Scientist: What is the target?

Colleague: A DUF6985 domain-containing protein from Bacillales, possibly just one domain of it. The site combines an acidic helical face with neighbouring loops and strands.

Scientist: The target sequence is MFGHEKLLALSIDAEFEDAQIIAYKFFFRNMNELLMNAEDEILKYYLEVIEEYRERLGEKFADKMAPVISNKEELSKLIEPKRLLFPMVFDERVRQVGLLLESTWEPEHGLAVKFEDEKIVEVGYQDIVL

Our starting antibody Fv is VH: DVQLVESGGGLVQPGGSRKLSCAASGFTFNDYSMHWVRQAPEKGLEWVAYIGIDEEMKYYADTVKGRFTISRDNPKNTLFLQMTSLRSEDTAMYYCARSTSRELPFPGGMLVWGAGTTVTVSS VL: DIQLTQSPASLAVSLGQRVTISCRASESLRGKRYIYLQWYQQKPGQPPKLLIYAASKLASGVPARFSGSGSGTDFSLNIHPVEEDDIAMYFCQQDRKQPSTFGGGTKLEIK

Here is the predicted structure of the unmutated complex.
Amino acid sequence: MFGHEKLLALSIDAEFEDAQIIAYKFFFRNMNELLMNAEDEILKYYLEVIEEYRERLGEKFADKMAPVISNKEELSKLIEPKRLLFPMVFDERVRQVGLLLESTWEPEHGLAVKFEDEKIVEVGYQDIVL
Amino acid sequence: DVQLVESGGGLVQPGGSRKLSCAASGFTFNDYSMHWVRQAPEKGLEWVAYIGIDEEMKYYADTVKGRFTISRDNPKNTLFLQMTSLRSEDTAMYYCARSTSRELPFPGGMLVWGAGTTVTVSS
Amino acid sequence: DIQLTQSPASLAVSLGQRVTISCRASESLRGKRYIYLQWYQQKPGQPPKLLIYAASKLASGVPARFSGSGSGTDFSLNIHPVEEDDIAMYFCQQDRKQPSTFGGGTKLEIK
Repeated sequence: MFGHEKLLALSIDAEFEDAQIIAYKFFFRNMNELLMNAEDEILKYYLEVIEEYRERLGEKFADKMAPVISNKEELSKLIEPKRLLFPMVFDERVRQVGLLLESTWEPEHGLAVKFEDEKIVEVGYQDIVL
Repeated sequence: DVQLVESGGGLVQPGGSRKLSCAASGFTFNDYSMHWVRQAPEKGLEWVAYIGIDEEMKYYADTVKGRFTISRDNPKNTLFLQMTSLRSEDTAMYYCARSTSRELPFPGGMLVWGAGTTVTVSS
Repeated sequence: DIQLTQSPASLAVSLGQRVTISCRASESLRGKRYIYLQWYQQKPGQPPKLLIYAASKLASGVPARFSGSGSGTDFSLNIHPVEEDDIAMYFCQQDRKQPSTFGGGTKLEIK
């Protein structure tokens, strides 16, 4: 069932405090739009780094792991959402959410999207969501 | 403690074969790509081979391509280097090294190293 | 293959002095997001230890007296002030393209 895969991708791995509960509620309320925005920003990120990944992977693996693409439908085959993280924050007035993904081009370091106040502030390796 | 321990070195005749092992402990072995790097006596470092977390993803230096095979046994937390058709220029200390993975925000480099094992190819 | 040329091959300095070690790449190590140059320290009788990654970023636990610079083909490792514990070989390394390669090394001694 498609819904079961979406539920697994949104699992929470964090201790809940008042600020994290508020971040969860705001994120859940806008989840479809925020995830669509994440796909757009991941595509921009991929197009920025694809050439250097292809060169590092070499001719044997570049087309398999870092194919040339142009749209989000092609991108969806290269990424897999795994976890939604609600970290503790220093400033309780900032709502933080981390989306953790796997990617084909960087299987060892993974991929993450960092949100602050329902805006994407960074796409990169999973360590950006502290 | 994170540790890599190489073994299997020793004296071998030219044309001979040798299989090196690297036992890993203190970390989730399956999450890391692995390298072999060698250093001839009184010489610099030479990268030898790489194996990804996808075991099919392997790269070799031109100097060893066709003669050396990198492999891993993930259930046993062990990295291997099968060496064949050994030459005197293969005499070196062989290090296994672990990638940086999630410990650094950068997809390159080698963060954890073993103490090495020596292979001597007699001329 | 990307060749890395280090200079000098060796040097001896007094404690407290500044050391600059150069690494020149045969082609750019700059990607769009990353610079693919690392520095390693190898003390006598020990395996290499990662000092600097991405040209200028310190690995965990590395003293601030080490620093790295460069962004294209010309890179430097700086040590200031030099301490006795810094007696070692220093290597640059690239993984911008396969195969990964090391520089020839620089031996640092204390006068």

Colleague: Numbering runs sequentially along each chain. HC and LC mark heavy- and light-chain residues, and unmarked residues are the target's. All structures and binding effects here are computed, not measured.

Scientist: What does HC M57R/S101G do?

Colleague: The modelled interface improves over the start, making this the running best. In CDR-H2, HC Arg57 lies against Leu57, Phe61 and Met65, as methionine did. In CDR-H3, HC Gly101 loses serine's contacts with Glu108 but keeps the backbone hydrogen bond to His109. HC Glu56 also gains a salt bridge to Lys64. Neither change can be credited alone.

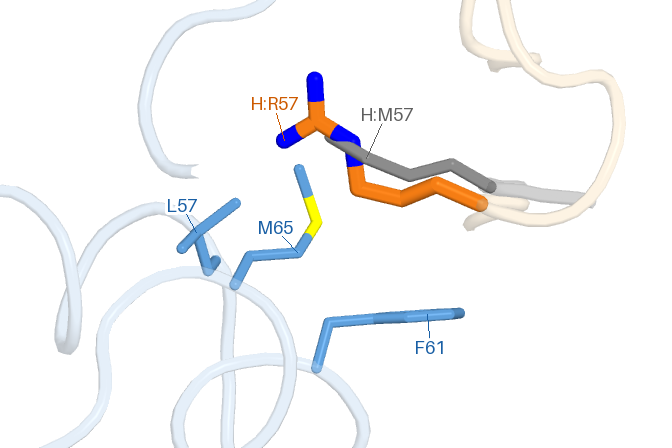
HC M57R beside the target's Leu57, Phe61 and Met65, with the old side chain gray, the new one orange and target residues blue. In every panel, a dashed line is a polar contact in that particular model; the text follows the consensus of the predictions, so the two can differ.

Scientist: And HC K58E, next door?

Colleague: It scores level with the running best, which stays. Either residue only grazes Phe61, which may explain why reversing the charge matters so little.

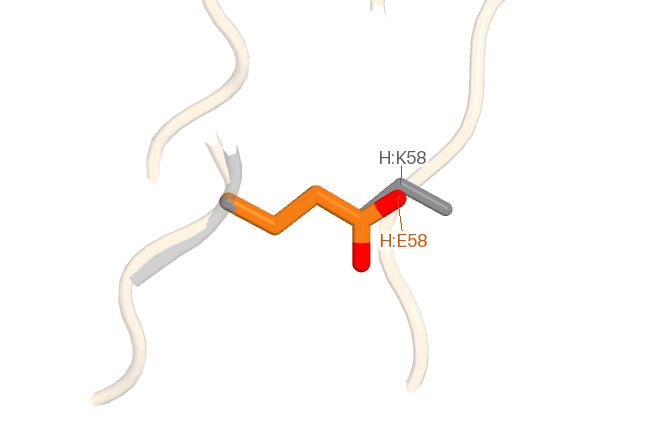
HC K58E, with no target residue near enough to draw.

Scientist: What about HC Y32H, in CDR-H1?

Colleague: It is predicted to be tolerated, but isn't kept. Both rings sit at the fringe, just brushing Glu108.

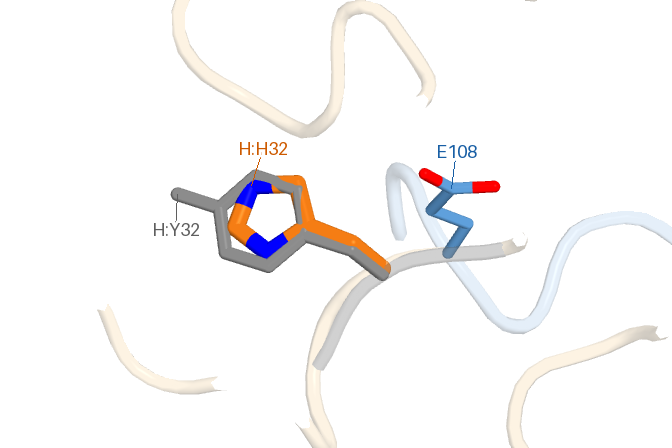
HC Y32H and the target's Glu108.

Scientist: How does HC P105G fare in CDR-H3?

Colleague: It is expected to help and joins the running best. Proline made only faint contact with Asp127, and glycine lightly meets both Asp127 and Tyr125. Around Glu108, hydrogen bonds from HC Ser33 and HC Ser99 give way to packing by HC Ser33, a backbone hydrogen bond from HC Ile53 and a salt bridge from HC Arg57. Glycine's flexibility may let the loops settle differently.

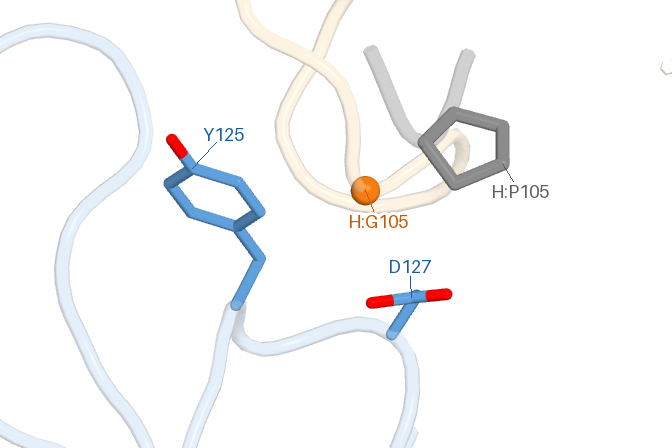
HC P105G with the target's Tyr125 and Asp127.

Scientist: Suppose we combine HC P107S with LC K32Y?

Colleague: The modelled interface holds steady, so neither is adopted. HC Ser107 retains proline's packing on His109 and Tyr125 and adds hydrogen bonds to Arg56 and Glu106. In CDR-L1, LC Tyr32 keeps lysine's contact with Glu48 and backbone bond to Glu52, while adding a hydrogen bond to Glu48 and contact with Val49. Extra contacts need not bring a predicted gain.

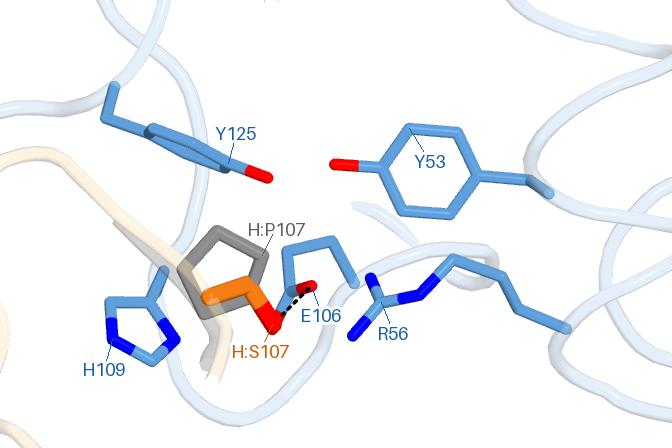
HC P107S among the target's Tyr53, Arg56, Glu106, His109 and Tyr125.

Scientist: What happens with LC Y34F, in CDR-L1?

Colleague: It scores on a par with the running best and is set aside. The hydrogen bond to Tyr45 disappears with the hydroxyl, while the ring still rests on Tyr125. That bond looks dispensable.

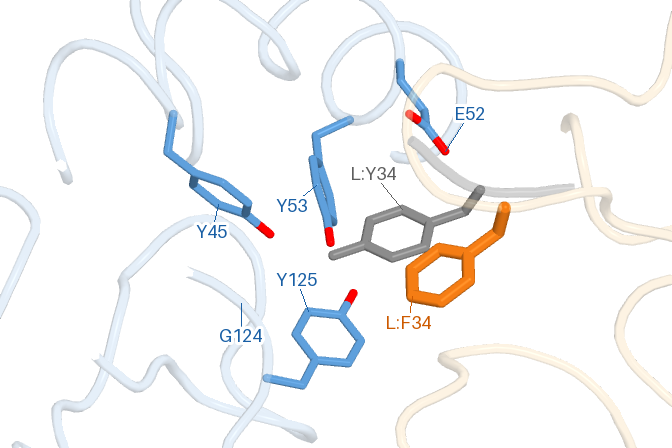
LC Y34F with the target's Tyr45, Glu52, Tyr53, Gly124 and Tyr125.

Scientist: And HC L104I, in CDR-H3?

Colleague: It is predicted to be advantageous, and we carry it forward. Both side chains scarcely reach Asp127. Elsewhere, LC Tyr34 gains packing on Tyr45 and HC Arg102 loses packing on Glu108. The contacts offer no clear explanation, though branching nearer the backbone could influence the loop's shape.

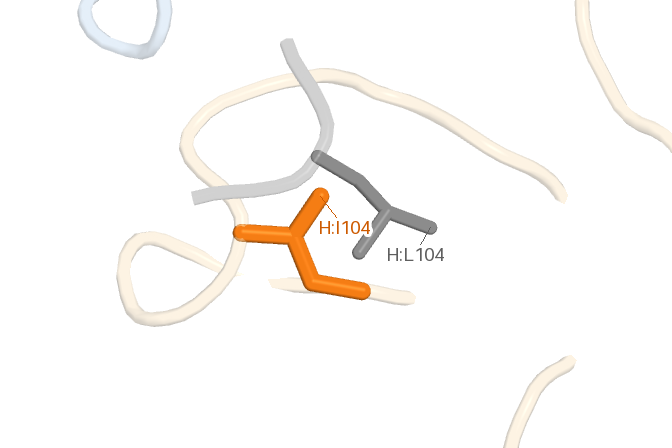
HC L104I, with no target residue close enough to show.

Scientist: What comes of HC I53E with LC Y34W?

Colleague: The modelled interface deteriorates sharply, and both are dropped. HC Ile53, in CDR-H2, lay against the target's Pro107 and Glu108, whereas glutamate finds no lasting contact. LC Trp34 stays on Tyr125 and hydrogen-bonds to it, but loses Tyr45. The antibody shifts, and HC Arg57 loses its salt bridge. Repulsion from Glu108 or the bulkier ring could be responsible, and this trial cannot separate them.

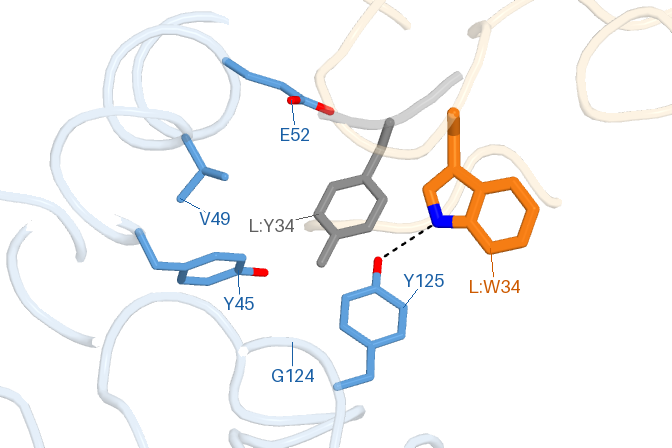
LC Y34W near the target's Tyr45, Val49, Glu52, Gly124 and Tyr125.

Scientist: How about HC D31Y with LC G31L, one in each chain's first CDR?

Colleague: The pair is expected to hurt, so the running best stands. HC Tyr31, like aspartate, only skims Glu108. LC Gly31 hardly met Glu52, while leucine presses against Glu52, Glu55 and Arg56. Meanwhile LC Arg33 loses its packing on Tyr45 and salt bridge to Glu48. A greasy side chain among these charges may displace the loop, though the heavy-chain change could contribute.

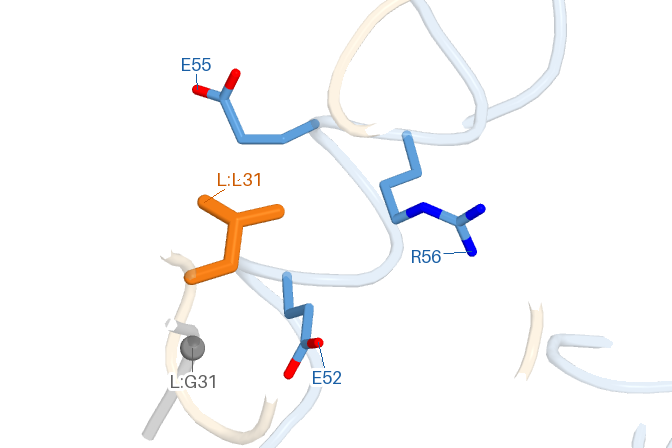
LC G31L against the target's Glu52, Glu55 and Arg56.

Scientist: What does HC Y59G do in CDR-H2?

Colleague: It scores below the running best and is discarded. Tyrosine covered Leu57 and Phe61 and hydrogen-bonded to the backbone of Leu57. Glycine does neither, probably leaving that hydrophobic patch less buried. HC Arg57 also loses its bridge to Glu108.

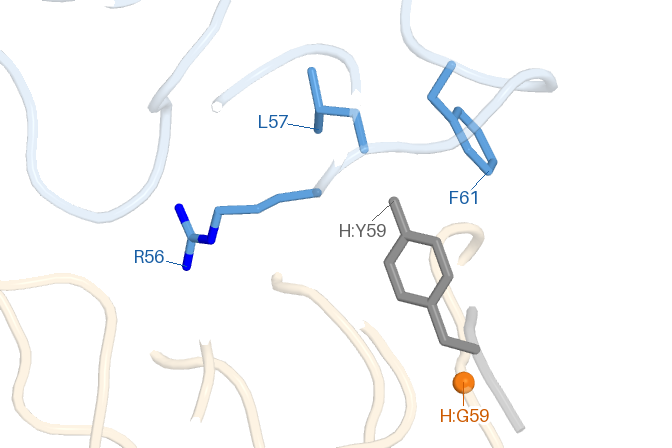
HC Y59G with the target's Arg56, Leu57 and Phe61.

Scientist: And HC R57W?

Colleague: It is predicted to be tolerated, without gain, so arginine stays. Tryptophan gives up the Glu108 salt bridge but adds the target's Leu57 and Pro107 to its contacts with Phe61 and Met65. HC Ser33 and HC Ser99 regain their hydrogen bonds to Glu108. These gains may offset the lost bridge.

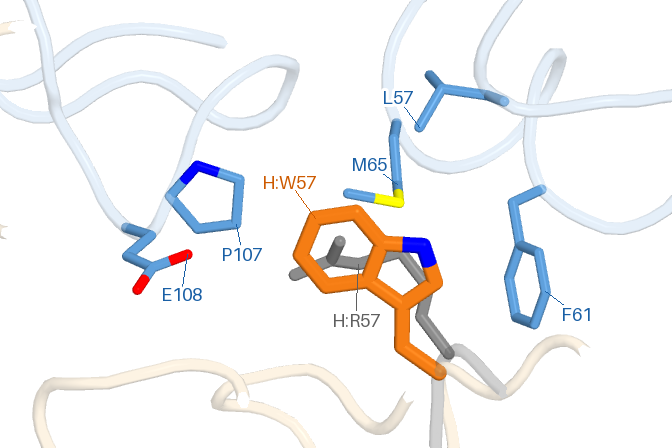
HC R57W amid the target's Leu57, Phe61, Met65, Pro107 and Glu108.

Scientist: What about HC S33G, in CDR-H1?

Colleague: The modelled interface fares much the same, and serine is retained. Its packing on Glu108 dwindles to a slight touch with glycine, suggesting that the side chain adds little.

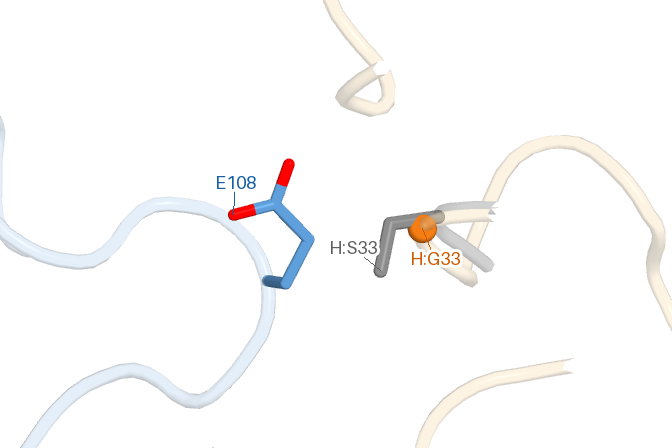
HC S33G beside the target's Glu108.

Scientist: How does HC P107N compare?

Colleague: It scores about even, leaving the running best in place. Asparagine packs on His109 and Tyr125 as proline does, and adds hydrogen bonds to Arg56, Tyr125 and Glu106. These may merely replace bonds to water.

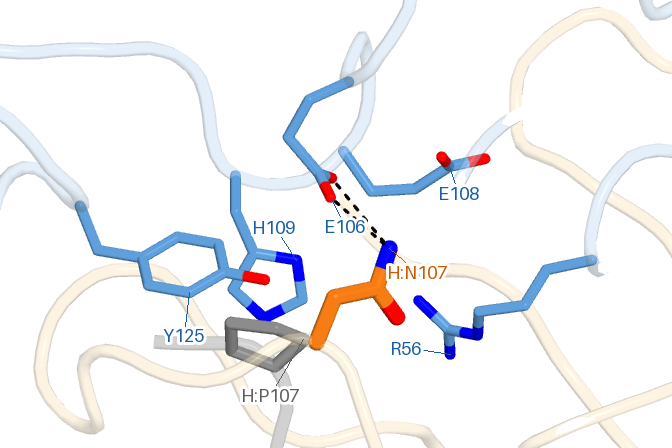
HC P107N with the target's Arg56, Glu106, Glu108, His109 and Tyr125.

Scientist: And HC Y59V?

Colleague: It is predicted to be damaging and isn't kept. Valine, like glycine, loses tyrosine's hydrogen bond and its hold on Leu57 and Phe61, so a short hydrophobic side chain seems insufficient. The contacts around Glu108 rearrange too, but a similar rearrangement was harmless with HC R57W, which points to the missing tyrosine.

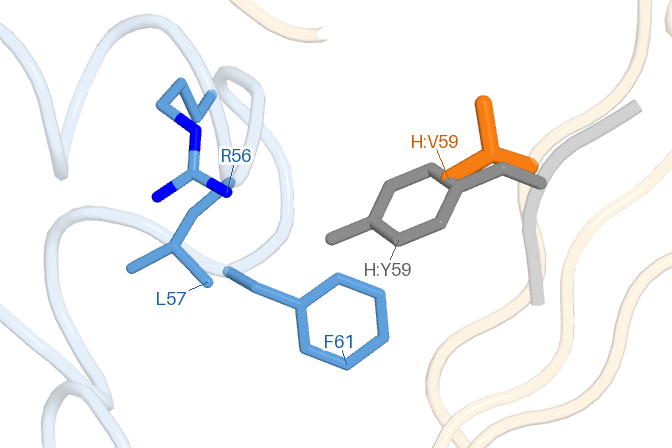
HC Y59V near the target's Arg56, Leu57 and Phe61.

Scientist: What about HC P107A?

Colleague: It is predicted to be neutral, so proline remains. Alanine preserves the packing on His109 and Tyr125, and adds contact with Glu106 and a backbone hydrogen bond to Arg56. Every residue tried here keeps that packing, which may be what counts.

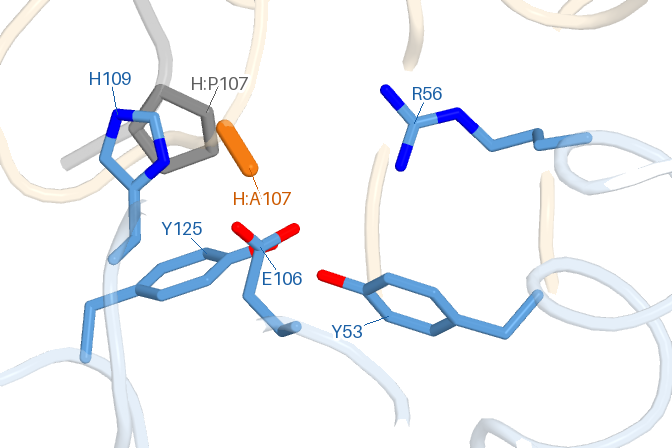
HC P107A among the target's Tyr53, Arg56, Glu106, His109 and Tyr125.

Scientist: Which design is best overall?

Colleague: The one carrying HC M57R/S101G/L104I/P105G, which scores far above the start and has a confidently predicted interface. Its sequence is VH: DVQLVESGGGLVQPGGSRKLSCAASGFTFNDYSMHWVRQAPEKGLEWVAYIGIDEERKYYADTVKGRFTISRDNPKNTLFLQMTSLRSEDTAMYYCARSTGREIGFPGGMLVWGAGTTVTVSS VL: DIQLTQSPASLAVSLGQRVTISCRASESLRGKRYIYLQWYQQKPGQPPKLLIYAASKLASGVPARFSGSGSGTDFSLNIHPVEEDDIAMYFCQQDRKQPSTFGGGTKLEIK

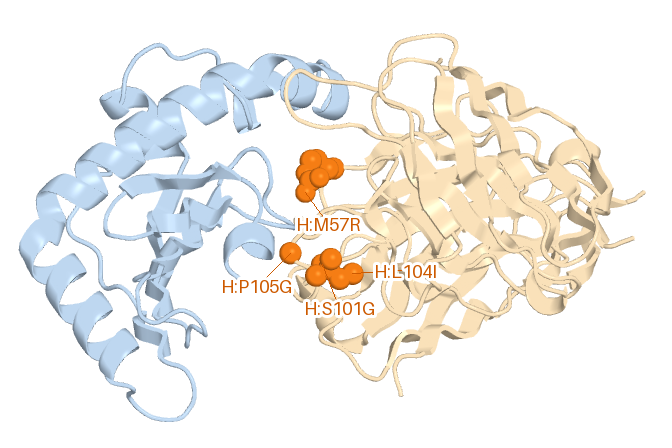
The whole final complex, with the target pale blue, the antibody pale orange and side chains that differ from the start as orange spheres.

Scientist: So what does this target want from a binder?

Colleague: The predictions favor covering the Leu57, Phe61 and Met65 patch with tyrosine at HC 59 and a large side chain, arginine or tryptophan, at HC 57. Beside it, HC Ile53 meets the target's Pro107 and Glu108, and HC Glu56 pairs with Lys64.

In CDR-H3, they favor isoleucine at HC 104 and glycine at HC 105, whose backbone bonds to Gln126 and Asp127 in the final model. HC 107 accepts several compact residues against His109 and Tyr125, and HC Arg102 pairs with Glu102.

On the acidic helix, LC Arg33 and LC Arg96 form salt bridges to Glu48 and Glu55, and LC Tyr36 hydrogen-bonds to Glu52, though no trial changes them. LC 34 can offer Tyr125 either tyrosine or phenylalanine.

The predictions argue against shrinking HC Tyr59, and against two combinations: glutamate at HC 53 with tryptophan at LC 34, and tyrosine at HC 31 with leucine at LC 31.